The starting design is a 76-residue minibinder that lays two helices against a Verrucomicrobiota protein, proteinase inhibitor I42 chagasin domain-containing protein.

Target: MDCADPSRRLSNTCEDVAEYTFGVKDNGALVQVSRGAKVTIELNENPTTGYRWKISSIDEVFLLPEGDAFLSGDPKSPGAGGLRRFFFRAKGAGSTALTLINKRAWQSDDQAVGAFKLAIRILE

Starting design: SEKLKKAIREELIEYFKDYKEAYRELYKKYKSEKAFRKYLFKLLKNFVNNLLEEELEEPNEVVNEVVEEIIEILKQ

In silico complex, binder last:
Amino acid sequence: MDCADPSRRLSNTCEDVAEYTFGVKDNGALVQVSRGAKVTIELNENPTTGYRWKISSIDEVFLLPEGDAFLSGDPKSPGAGGLRRFFFRAKGAGSTALTLINKRAWQSDDQAVGAFKLAIRILE
Amino acid sequence: SEKLKKAIREELIEYFKDYKEAYRELYKKYKSEKAFRKYLFKLLKNFVNNLLEEELEEPNEVVNEVVEEIIEILKQ
């Protein structure tokens, strides 16, 4: 399979899964994705502050969480801020919503300092 | 409280995991495990003081527990 080969046009014959990435500029938006797509949410985070993004509301009929990872803005320096990446699979066709909140783990959810909300229409 | 201490232990470990490879490289540069333990203790103690300052009792115990766990992870 040569989907990674830059000399080859992407086509349905590669059987590639569509991939979408959303971030702070998409907060509050309605987006459309293909069923079966990989969906990544990227949000700024500095773990040294204790504030972390977490999933607050999700419907797993439509979106299956596949974990998260931190991408440091300076991989050589512990403590640098960066991007928290959350991974999902668009499982069921239809309309759904996803909410993440930015909070410290020992504080209640109503003390969150940020929110990310995305309405998602998953196409057949 | 013990609930707060547990949450802080978990937060410090999650912090370390986010920067695990950077800390692994830094650990290689230290002349001894003892020197790296001292560095970690000071670093994590400062994190706790900045995050909570007035709410955590016995913060040295919490930080020492986390330092030991981090060292064990790095030695694997």

The first helix makes most of the contacts, stretching from the target's Trp106, past Arg52 and Phe70, to its Pro78 loop. The second touches the target's Thr48, Thr49 and Trp106. All structures and binding effects here are computed and would need checking by experiment.

## Trial 1

Q: What does E11N + E14W + Y19H do?

A: The predicted effect is strongly negative, and no reliable pose emerges. Binder Glu11's salt bridge to target Arg52 and binder Tyr19's broad packing probably depend on the original side chains.

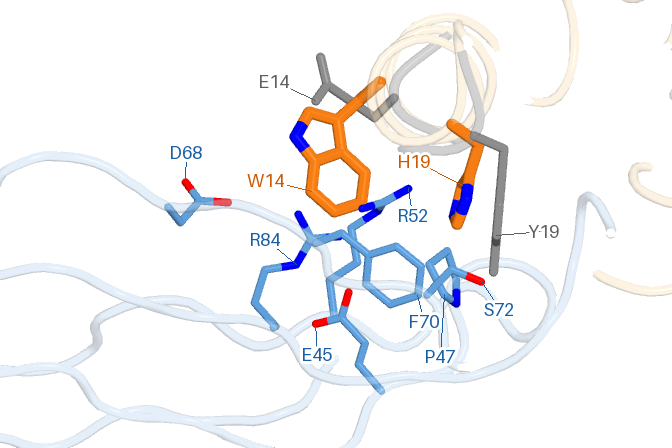
Y19H and E14W, overlaid on the earlier pose near target Arg52 and Phe70, with old side chains gray, new ones orange and target residues blue. Dashes in these pictures mark polar contacts in a single prediction; the description keeps to bonds found in a majority of the models.

## Trial 2

Q: How does E11V + F47N + L51F fare?

A: The modelled interaction gets much weaker. Binder Val11 cannot pair with target Arg52, and binder Asn47 leaves target Thr48. Wider packing by the binder's Phe51 apparently cannot compensate.

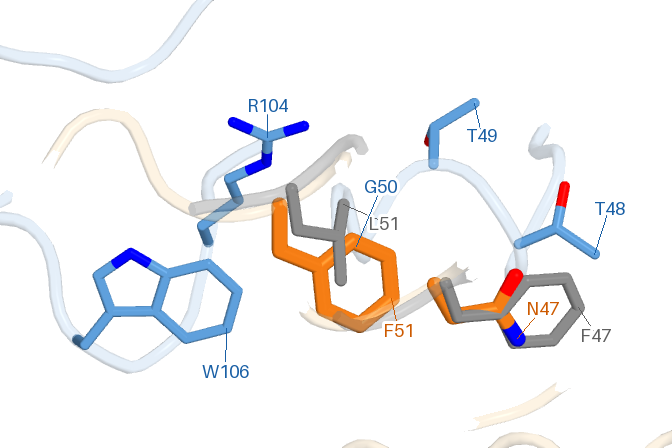
L51F and F47N beside target Thr48, Thr49 and Trp106.

## Trial 3

Q: What about L4F + Y23H + L51E?

A: It is predicted to impair binding severely. Binder positions 4 and 23 keep their partners, but Glu51 trades packing on target Thr49 and Trp106 for bonds to Arg104, including a salt bridge. Nonpolar contact may matter more here.

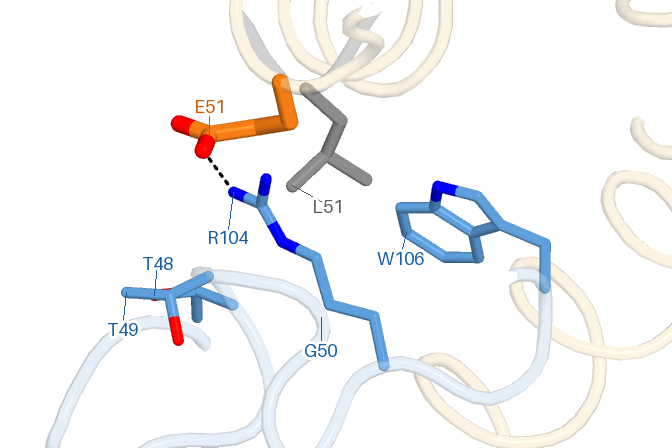
L51E among target Thr49, Arg104 and Trp106.

## Trial 4

Q: What follows from E11M + A22N + L51R?

A: It is predicted to be very harmful, leaving the pose uncertain. Plausibly, removing the charge that pairs with target Arg52 and adding one beside target Trp106 both hurt.

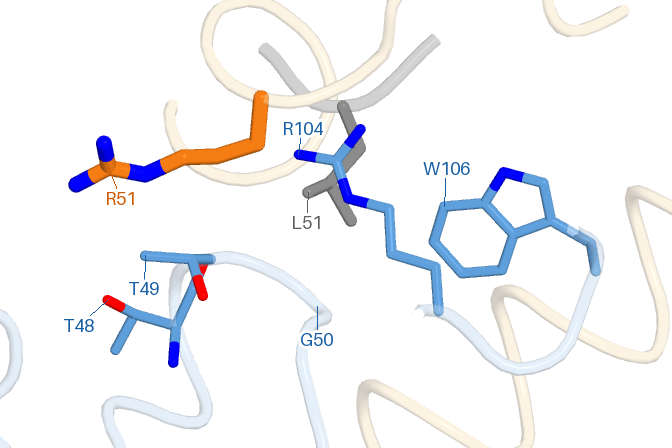
L51R near target Thr49, Arg104 and Trp106.

## Trial 5

Q: How does E25Y + Y27F + L43Y perform?

A: The predicted effect is positive, and this becomes the best design so far. None of these binder positions had steady target contact. Now Tyr25 packs on target Lys76, Tyr43 grazes target Thr48, and Phe27 stays clear. Binder Ala22 also gains target Lys76 and Ser77, so broader loop coverage may explain the gain.

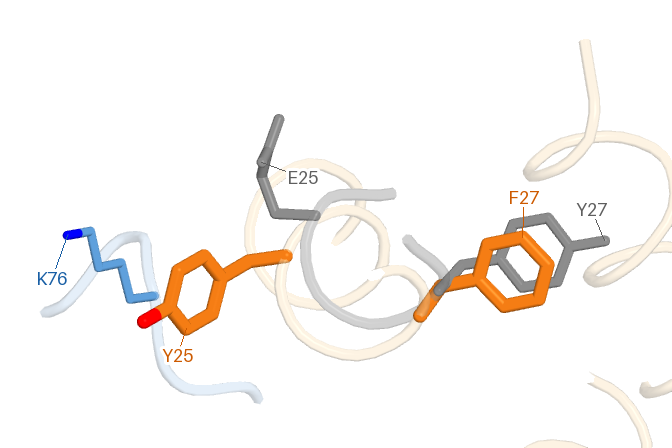
E25Y and Y27F with target Lys76.

## Trial 6

Q: What happens with I8T + Y15L + Y19R?

A: The modelled interaction weakens sharply, with no dependable pose. The binder gives up a nonpolar contact residue at target Trp106 and both rings around target Pro47, probably too much packing to spare.

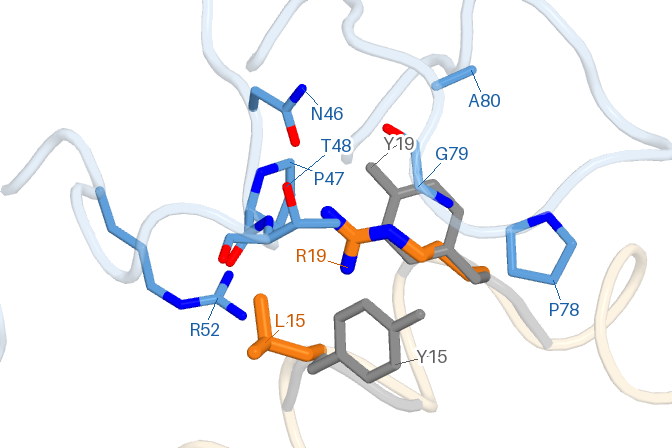
Y19R and Y15L, overlaid on the earlier pose near target Pro47, Thr48 and Pro78.

## Trial 7

Q: Does L26Q + F47L change anything?

A: It is predicted to improve binding, and both mutations are kept. Binder position 26 swaps packing on target Pro78 for a hydrogen bond to the Lys76 backbone, a natural partner for glutamine's amide. Binder Leu47 still covers target Thr48, and binder Tyr19 gains target Ser72.

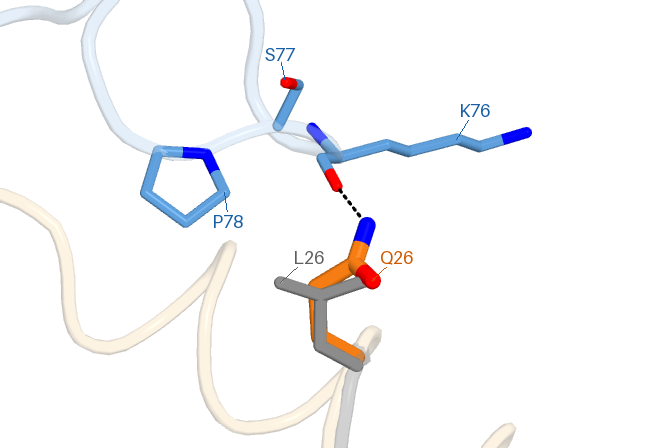
L26Q beside target Lys76, Ser77 and Pro78.

## Trial 8

Q: What is the effect of Y19F + L47A?

A: The predicted effect is strongly negative. Lacking a hydroxyl, binder Phe19 keeps much of its packing but loses hydrogen bonds to target Asn46 and the Ala80 backbone. Binder Ala47 seems too short to reach target Thr48.

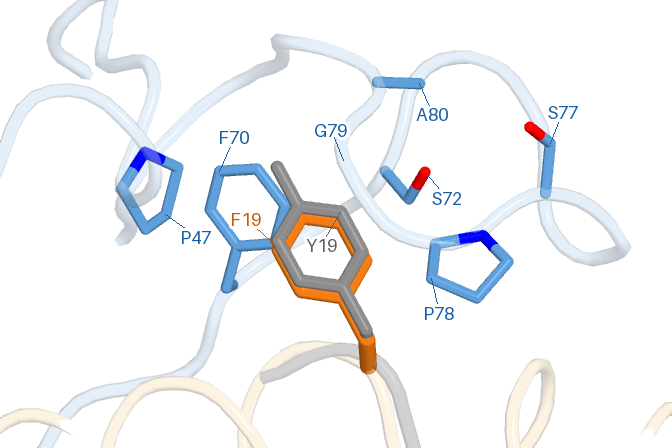
Y19F among target Pro47, Phe70, Pro78 and Ala80.

## Trial 9

Q: How about Y39F + L47K?

A: The modelled interaction gets weaker. Binder Lys47 adds a hydrogen bond to the target's Thr48 backbone, but Phe39 loses a faint touch on target Pro78. The binder's Tyr15, Tyr19 and Ala22 each lose a contact, suggesting a poorer overall fit.

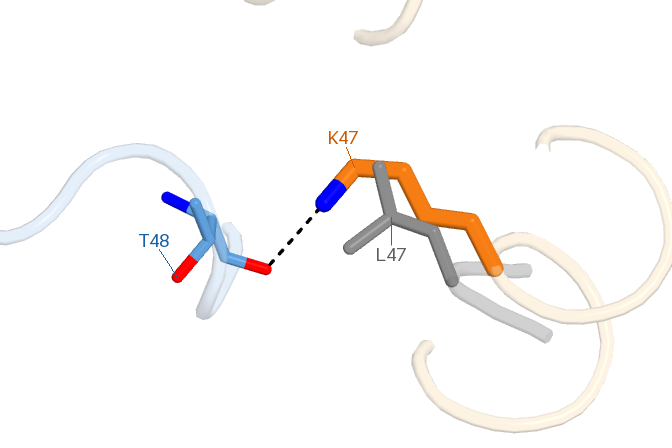
L47K beside target Thr48.

## Trial 10

Q: Where does E14D + Y19M lead?

A: It is predicted to be very harmful. Binder position 14 still only brushes target Arg52. The likelier cause is binder Met19, which keeps just target Phe70 and Pro78 and loses tyrosine's hydrogen bonds.

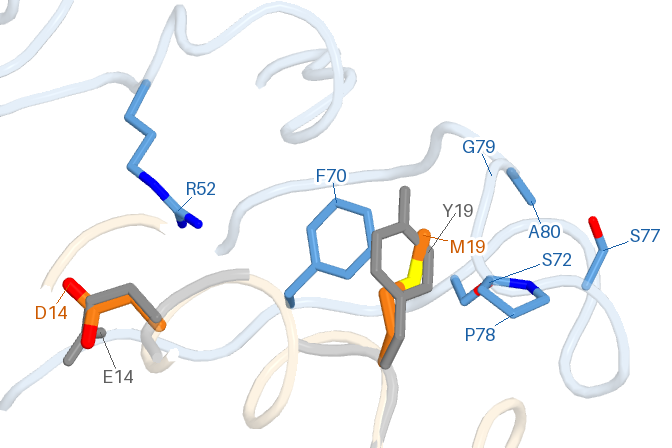
Y19M and E14D near target Arg52, Phe70 and Pro78.

## Trial 11

Q: What does I8L + A22S do?

A: It is predicted to impair binding. Binder Leu8, branched differently from isoleucine, loses target Trp106. Binder Ser22 stays against the loop but lacks alanine's backbone hydrogen bond with target Pro75.

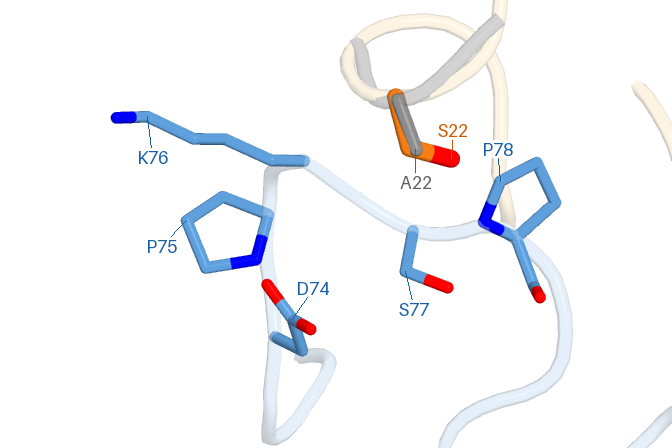
A22S against the target loop from Asp74 to Pro78.

## Trial 12

Q: How does L4W + L51I fare?

A: The predicted effect is negative. Both new residues touch target Trp106, and Ile51 adds target Thr48 and Gly50. However, binder Ile8, Glu11 and Tyr15 each lose packing, perhaps because the new shapes displace the first helix.

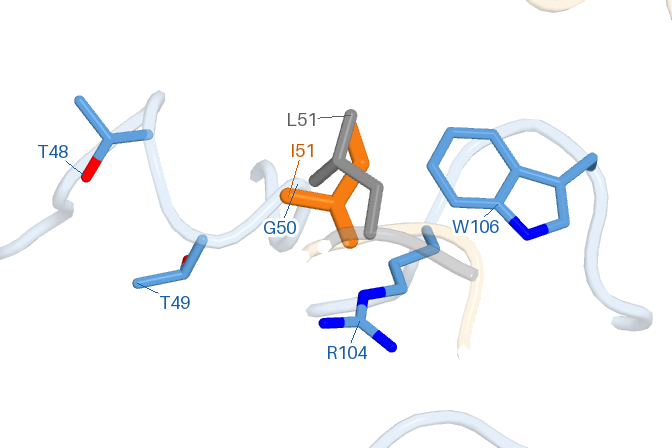
L51I near target Thr48, Gly50 and Trp106.

## Trial 13

Q: What comes of L4F + L47K + L51M?

A: The modelled interaction gets much weaker. All three keep their partners, while binder Tyr15 leaves target Pro47 and binder Gln26 loses its bond to target Lys76. These indirect losses do not clearly explain so large a drop.

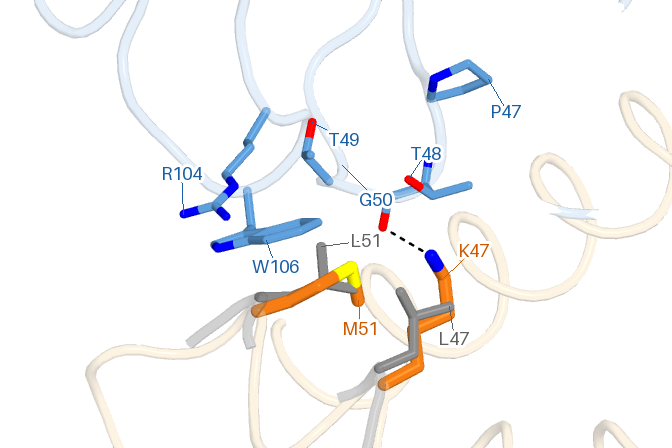
L51M and L47K near target Thr48, Thr49 and Trp106.

## Trial 14

Q: What happens with A7L + E11A?

A: It is predicted to be harmful. Binder Leu7 packs more fully on target Trp106, but Ala11 gives up the salt bridge to target Arg52. Binder Glu14 takes over that pairing, apparently without making up the loss.

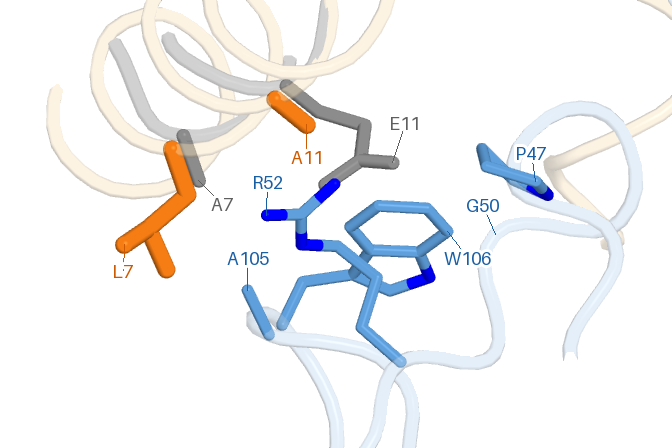
E11A and A7L beside target Arg52 and Trp106.

## Trial 15

Q: What about E14N + E21K?

A: It is predicted to be harmless, leaving the best design so far in place. Binder position 14 still grazes target Arg52, and position 21 loosens its contact with target Pro75. Neither glutamate seems essential.

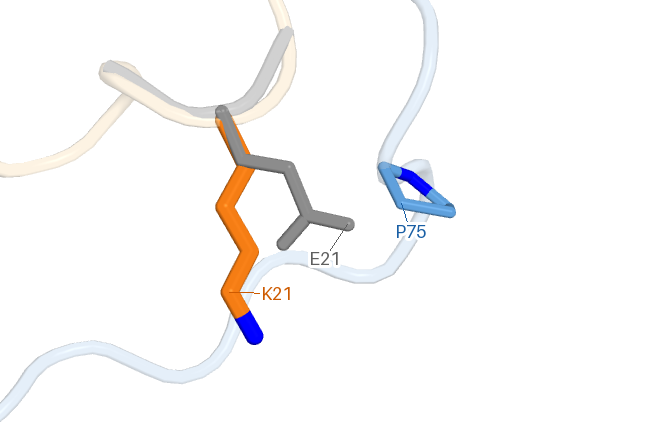
E21K beside target Pro75.

## Trial 16

Q: How does E11L + Y19M perform?

A: It is predicted to impair binding greatly. Binder Leu11 cannot pair with target Arg52, and Met19 again lacks tyrosine's hydrogen bonds and reach. New bonds from binder Tyr15 and Tyr43 to the target's Gly79 backbone seem insufficient.

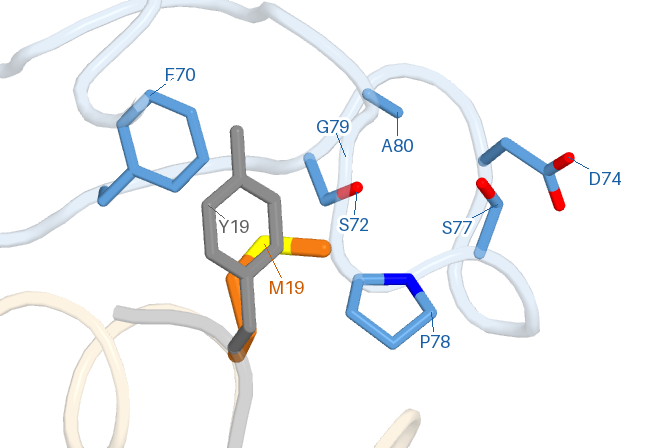
Y19M near target Phe70, Ser72 and Pro78.

## Trial 17

Q: What does I8M + Y23F + E55P do?

A: The modelled interaction gets stronger, and all three mutations are kept. Binder Met8 and Phe23 still pack on target Trp106 and Pro78 respectively, while Pro55 has no steady target contact. The contacts leave the gain unexplained, though proline might stiffen the binder's loop.

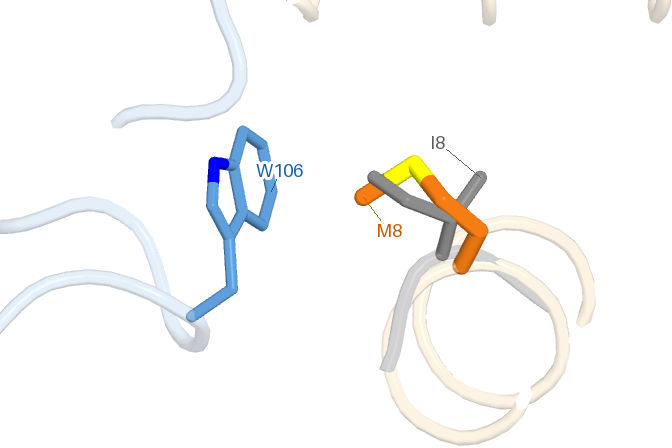
I8M against target Trp106.

## The final design

The best design overall carries I8M + Y23F + E25Y + L26Q + Y27F + L43Y + F47L + E55P. It is predicted to bind far better than the start, with a confidently modelled interface.

Final design: SEKLKKAMREELIEYFKDYKEAFRYQFKKYKSEKAFRKYLFKYLKNLVNNLLEEPLEEPNEVVNEVVEEIIEILKQ

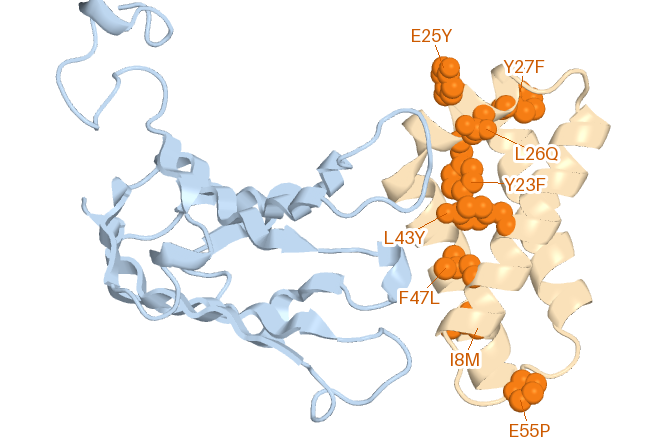
The final complex, with the target pale blue, the binder pale orange and side chains that differ from the start as orange spheres.

## What this target wants

Mutations always came in groups, so preferences at single positions are inferences. The predictions favor tyrosine at binder position 19, where its ring packs among target Pro47, Phe70 and Pro78 and it hydrogen-bonds to Asn46 and Ala80. They also favor binder Glu11 opposite target Arg52. Binder Asp18, never varied, pairs with target Arg52 and Arg84.

Around target Trp106, the favored binder side chains are nonpolar: Leu4, Met8, Leu51 and Leu52. Binder Tyr15 and Leu47 cover target Thr48. Along the target's Pro75 to Pro78 loop, the predictions favor a small Ala22, aromatic residues at binder positions 23, 25 and 43, and Gln26 to bond with the backbone.

Avoid replacing binder Tyr19, Glu11 or Leu51, since every variant that did so was predicted to be worse, even when it gained contacts. The same holds for larger rings at binder position 4 and for alanine, asparagine or lysine at 47.